Target, a YfiR family protein from Sphingomonadaceae: MARYFFTRSVIGLALALTLPQQTVSAQSTQLETKVKAAFLPKFAAYVNWPPGALGAADDPIRLCIIGRNNFGQNLDEAAASERIGQHVVEVSRLKSVADAGGCHIAFLGGSATESATAMLDALKGQPILTVTDARFGNDRGIVHFVLKDGRVRFHIDDALAAANNLGISARLLSLAVSVRQRGRA

Starting design, a 69-residue minibinder: MEELLEELRREMERYLRRYGVDPLRIALIWSAFLDELEKRGLEKLTPEEVRRIFREFMEEVKERYRRRR

Computed backbone of the complex, before any changes:
Amino acid sequence: MARYFFTRSVIGLALALTLPQQTVSAQSTQLETKVKAAFLPKFAAYVNWPPGALGAADDPIRLCIIGRNNFGQNLDEAAASERIGQHVVEVSRLKSVADAGGCHIAFLGGSATESATAMLDALKGQPILTVTDARFGNDRGIVHFVLKDGRVRFHIDDALAAANNLGISARLLSLAVSVRQRGRA
Amino acid sequence: MEELLEELRREMERYLRRYGVDPLRIALIWSAFLDELEKRGLEKLTPEEVRRIFREFMEEVKERYRRRR
Repeated sequence: MARYFFTRSVIGLALALTLPQQTVSAQSTQLETKVKAAFLPKFAAYVNWPPGALGAADDPIRLCIIGRNNFGQNLDEAAASERIGQHVVEVSRLKSVADAGGCHIAFLGGSATESATAMLDALKGQPILTVTDARFGNDRGIVHFVLKDGRVRFHIDDALAAANNLGISARLLSLAVSVRQRGRA
Repeated sequence: MEELLEELRREMERYLRRYGVDPLRIALIWSAFLDELEKRGLEKLTPEEVRRIFREFMEEVKERYRRRR
């Protein structure tokens, strides 16, 4: 018993002391952000929007950033290269979810005055694809960015999409690391 | 380096869209390229090395889509 106990403790302690410390460098965080920025404006093409939600055929799709984020110009550049039918993607940076009327995609980072949970609650039932990020908290919108094995992935809450009157394409669902399924009608 | 990566992203996007590649798949391919840079240590690479790695990466991707004829 004592020998088994010491062997486990010594091995565990020695390995912990010799493990490389994984520090997230500015370059690693920057690349992560570039990947998220490449995905974010594309999501709109994989959503079945309610009739009239996208307006006229050439009205912009509005991608709103609310609260904390680290996208910088990466998102603006990725959005500028995007076309979804005749819709261009327009990026807006908002201080409050109260200004989110007209958003189609809303990235919800939370803030000192509005938690991501409060933002999600305020937008529930509206035809808005809510996006959250494990970097800023554990609250999950319809899309929730995570790192899985050092790579940008995402979870999808299809039940929340249904509550917001949105359909999610099978193609987008197939890319999720997990899907919370919508209930039967 | 920032401008170079954006230039390469636009180039990948433009090329793969001409071949009818799904936009989400283009984002995945872009993610795979950035992973390759990260594995090599982006901070150790010159712009010329990044361009070379991109060309080699894109040759493999192009070969995959040439067979779709």

The site is largely helical. The target's F39, F43, Y46, L172 and L175 form a hydrophobic patch, with K42 and R171 at its edge. The surface continues past A38, V35 and L31 to S28 and Q27, beside a loop and strand running from D149 to V152. The binder lays its second helix along this surface, with further contacts from its first helix and loops. All structures and binding effects described here are computed predictions, not experimental results.

## Trial 1: D35A

The binder's D35, in helix 2, forms a salt bridge with the target's R151. Changing it to alanine is predicted to improve binding. A35 lies against the target's G150 and R151, and the binder's S31 gains a hydrogen bond to the backbone of target V152, while helix 1 loses some contacts. A smaller side chain probably lets helix 2 settle against the strand, outweighing the lost ion pair. D35A is kept.

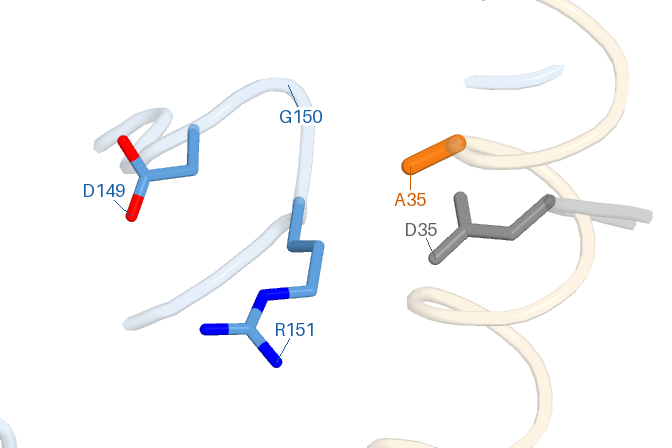
D35A beside the target's D149, G150 and R151, with the old side chain gray, the new one orange and target residues blue. In every panel, a dashed line is a polar contact in that particular model; the text follows the consensus of the predictions, so the two can differ.

## Trial 2: E6Y

In helix 1, the binder's E6 only grazes the target's K34. Tyrosine here is predicted to impair binding severely. Y6 finds no lasting partner on the target, and the contacts do not explain so large a loss. E6 stays.

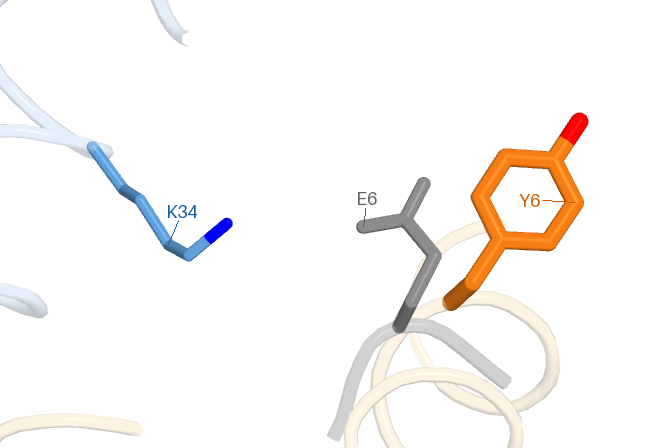
E6Y near the target's K34.

## Trial 3: L34W

The binder's L34, in helix 2, rests on the target's L31 and is changed to tryptophan. Predicted binding is greatly impaired. W34 still meets that leucine, but the binder's A35 loses contact with target G150. The large ring may disturb the seating of this end of the helix. The change is dropped.

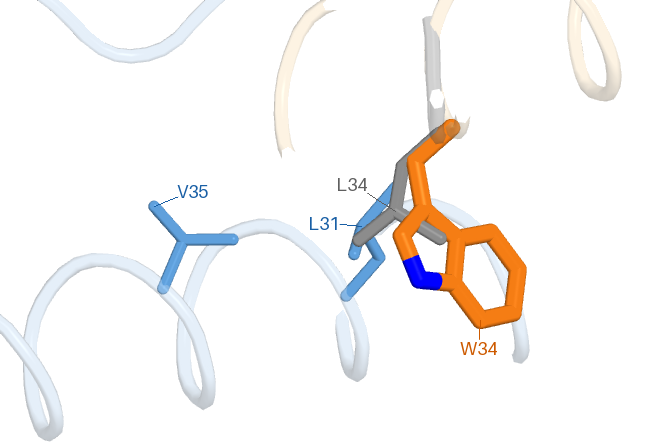
L34W with the target's L31 and V35.

## Trial 4: L34K

The same binder leucine, lying against target L31, now becomes lysine. This is also predicted to impair binding sharply. No reliable bound arrangement emerges, plausibly because a charged group is a poor partner for a nonpolar neighbor. The running best retains L34.

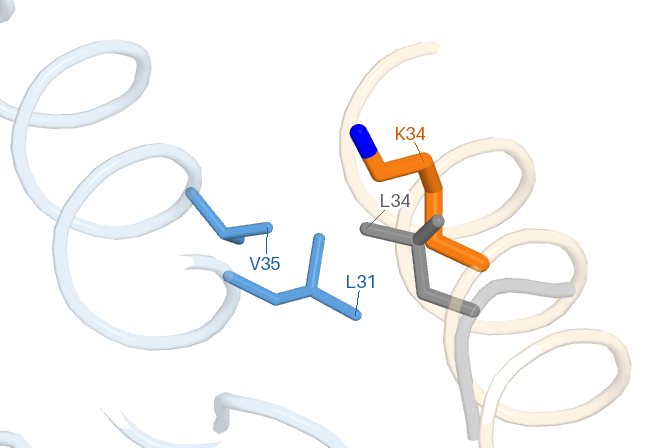
L34K with the target's L31 and V35.

## Trial 5: L24I

Near the start of helix 2, the binder's L24 contacts the target's F39, K42, F43, Y46 and L175. The change to isoleucine is predicted to improve binding. I24 holds all these partners and also reaches the target's F154 and L172, although the binder's D22 loses its hydrogen bond to target Y46. Isoleucine probably fits this patch better than leucine does. L24I joins D35A in the running best.

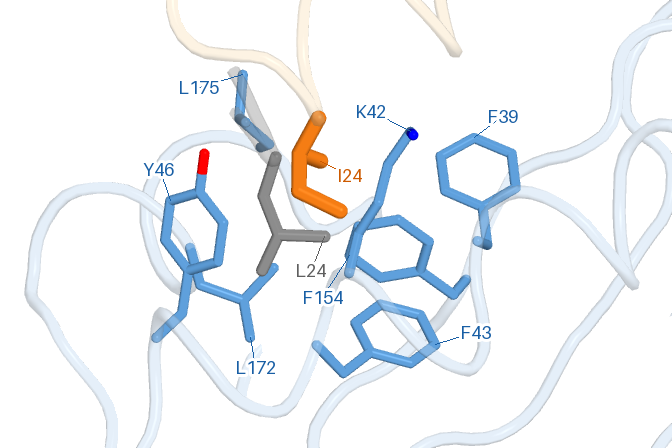
L24I among the target's F39, K42, F43, Y46, F154, L172 and L175.

## Trial 6: E43A

The binder's E43 sits in the loop after helix 2, brushing the target's V24 and Q27. Alanine is predicted to impair binding. A43 makes no persistent target contact, and the binder's I24 loses target L172, while two contacts return elsewhere. These small shifts offer no clear explanation. E43 remains.

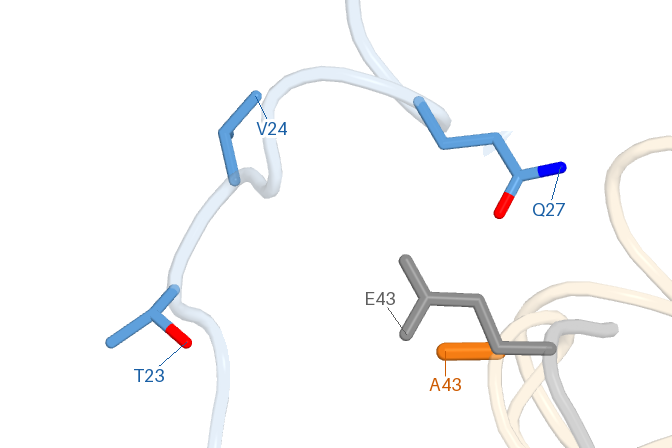
E43A near the target's T23, V24 and Q27.

## Trial 7: I24E

Glutamate replaces the binder's I24, which lies amid the target's aromatic and leucine side chains and touches its K42. The change is predicted to impair binding heavily, and the binder can no longer be placed with confidence. Burying a carboxylate here likely costs more than the nearby lysine could repay. I24 stays.

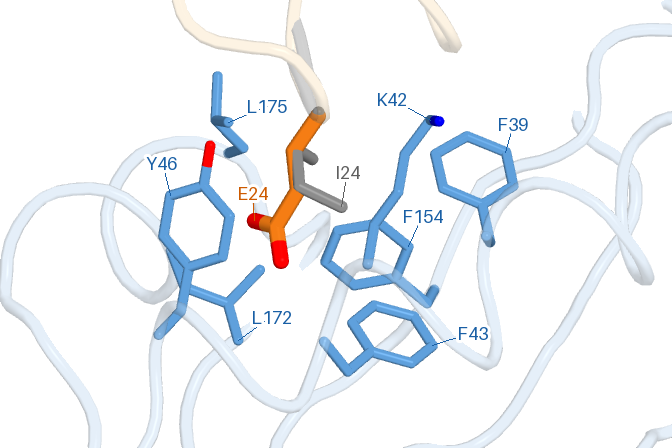
I24E laid onto the earlier design's pose, among the target's F39, K42, F43, Y46, F154, L172 and L175.

## Trial 8: P23W, A32W, L42D, E43T

In binder helix 2, P23 skims the target's K42 and Y46, and A32 rests on its R151. The binder's loop residues L42 and E43 lightly touch the target around Q27. Together, the four changes are predicted to impair binding. The binder shifts, losing the hydrogen bond from its S31 to target V152. W32 still meets target R151, W23 only grazes target Y46, and both loop residues disengage. Added bulk may displace the helix, but no single change can be blamed. None is kept.

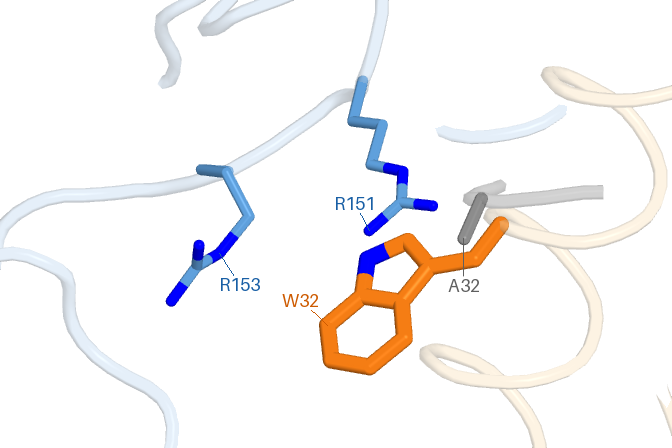
A32W beside the target's R151 and R153.

## Trial 9: A27I

The binder's A27, one helical turn beyond I24, touches the target's F39. With isoleucine in its place, the prediction is for improved binding. I27 spans the target's A38, F39 and K42, and the hydrogen bond from binder D22 to target Y46 returns. The larger nonpolar side chain likely fills space that alanine leaves open. A27I enters the running best.

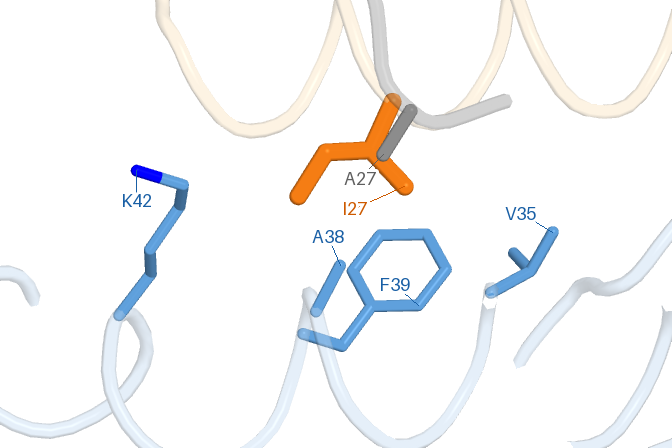
A27I with the target's V35, A38, F39 and K42.

## Trial 10: L5F, I27E, L34V, E43K

The binder's L5 and L34 both contact target L31, its I27 covers target A38, F39 and K42, and its E43 brushes target Q27. This combination is predicted to impair binding badly. F5 and V34 keep their partner, K43 has none, and E27 forms a salt bridge with target K42. That bridge may not repay the cost of placing a charge against target F39, though the other changes could contribute. All four are discarded.

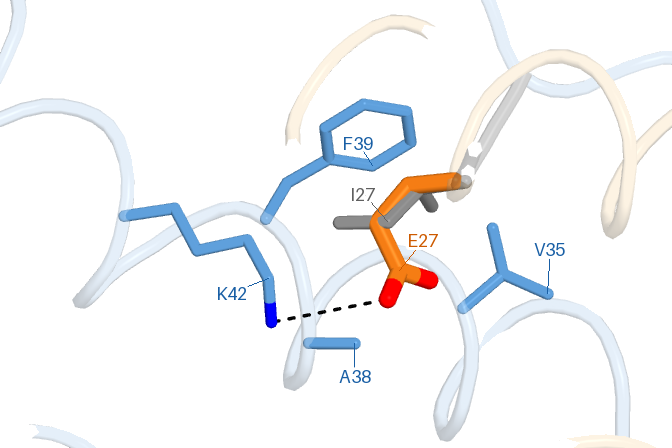
I27E with the target's V35, A38, F39 and K42.

## Trial 11: I24M

The binder's I24, contacting the target's F39, F43, Y46, F154, L172 and L175, becomes methionine. Predicted binding is essentially unchanged. M24 gives up target F154 and L172, adds K42 and keeps the rest. This suggests that a good hydrophobic fit matters more than reaching those two residues. The running best keeps I24.

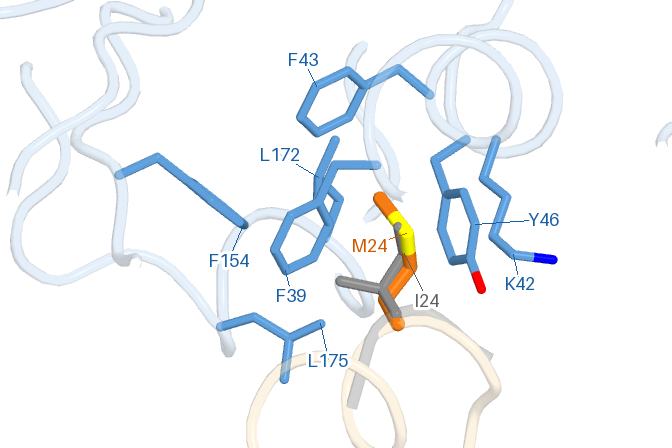
I24M among the target's F39, K42, F43, Y46, F154, L172 and L175.

## Trial 12: L5W, P23I, I27Y, S31E

On the binder, L5 meets target L31, P23 grazes target K42 and Y46, I27 lies over target F39 and its neighbors, and S31 hydrogen-bonds to the backbone of target V152. Changing all four is predicted to impair binding drastically. No dependable complex results. Crowding at binder positions 27 and 31 is a plausible cause, but the effects cannot be separated. The set is dropped.

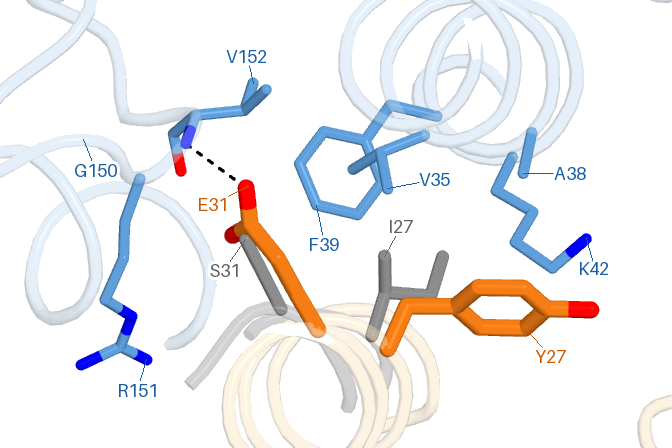
I27Y and S31E with the target's V35, A38, F39, K42, G150, R151 and V152.

## Trial 13: E38L

Late in helix 2, the binder's E38 lies against the target's S28. A leucine there is predicted to impair binding. L38 touches both S28 and L31 on the target, so extra contact alone is not enough. Glutamate, which hydrogen-bonds to that serine in some of the models, probably suits this polar edge better. E38 stays.

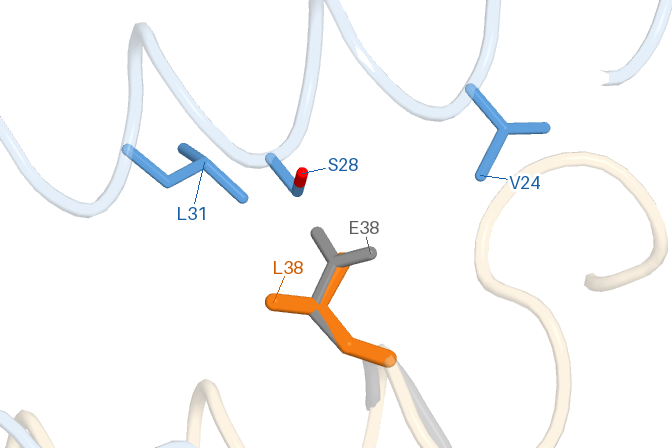
E38L near the target's V24, S28 and L31.

## Trial 14: L5I, D22Y, I24Y, L28Y

The binder's D22 hydrogen-bonds to target Y46 and forms a salt bridge with target R171. Binder residues I24 and L28 share the hydrophobic patch, and L5 touches target L31. The four changes are predicted to impair binding greatly, leaving the binder's position uncertain. Three tyrosines may overfill the area while removing the salt bridge, though none is tested alone. The running best stands.

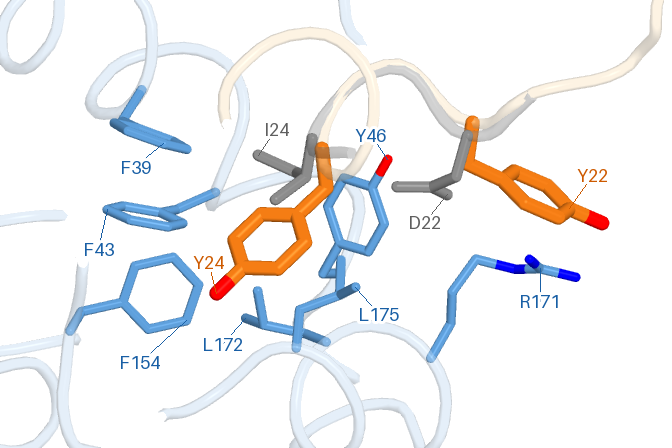
I24Y and D22Y laid onto the earlier design's pose, with the target's F39, F43, Y46, F154, R171, L172 and L175.

## Trial 15: L4V, L28A, W30R, Y65E

In binder helix 2, L28 contacts the target's F39 and L175, and W30 grazes its V35. The binder's L4 and Y65, in helices 1 and 3, have no regular target partners. As a group, the changes are predicted to improve binding. A28 only skims its former partners, R30 brushes target K34 and A38, and V4 and E65 remain off the interface. Binder P23 now rests on target K42, while I24 loses target F154 and L172. The contacts do not explain the gain, and all four changes are carried forward.

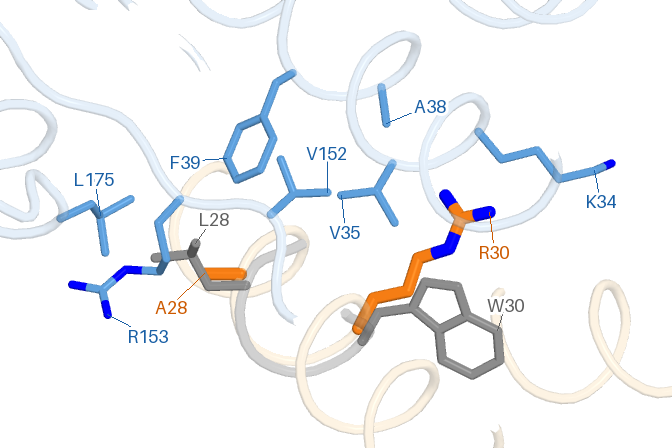
L28A and W30R with the target's K34, V35, A38, F39, V152, R153 and L175.

## Trial 16: R30W

The binder's R30, in light contact with target K34 and A38, reverts to tryptophan. This is predicted to make little difference to binding. W30 again just grazes target V35. The previous gain therefore probably comes from somewhere among L4V, L28A and Y65E. R30 is retained.

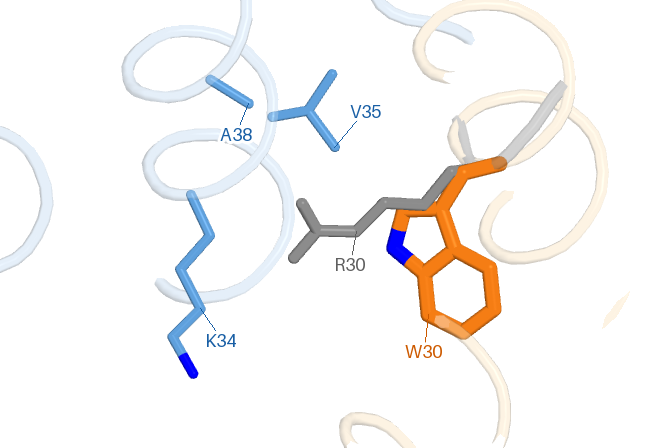
R30W near the target's K34, V35 and A38.

## The final design and the target's preferences

The best design overall comes from trial 15 and carries L4V, L24I, A27I, L28A, W30R, D35A and Y65E. Its interface is modelled with confidence, and its predicted binding is greatly improved over the start.

Final sequence: MEEVLEELRREMERYLRRYGVDPIRIIAIRSAFLAELEKRGLEKLTPEEVRRIFREFMEEVKERERRRR

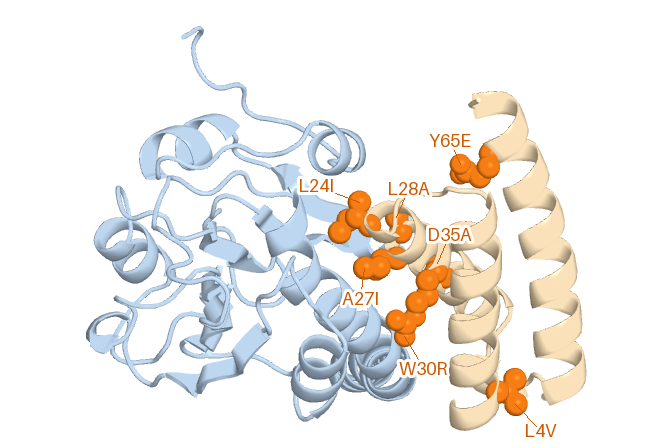
The final complex, with the target pale blue, the binder pale orange and side chains that differ from the start shown as orange spheres.

The predictions favor a binder whose second helix carries the interface. Binder position 24 suits isoleucine or methionine against the target's F39, F43, Y46 and L175, and position 27 suits isoleucine over target A38, F39 and K42. Alanine is favored over aspartate at binder position 35, beside target G150 and R151, and leucine at position 34 covers target L31.

Polar contacts complete the modelled interface: binder D22 with target Y46 and R171, binder S31 with the backbone of target V152, and binder E38 with target S28. Glutamate is also favored at binder positions 6 and 43, for reasons the contacts leave unclear. Position 30 accepts either arginine or tryptophan.

The predictions argue against glutamate at binder position 24, lysine or tryptophan at 34, and leucine at 38. Combinations that put large aromatic rings or glutamate on the contact face of helix 2 also fare poorly, though their individual effects are unresolved. At this site, close fit appears to count for more than an added salt bridge.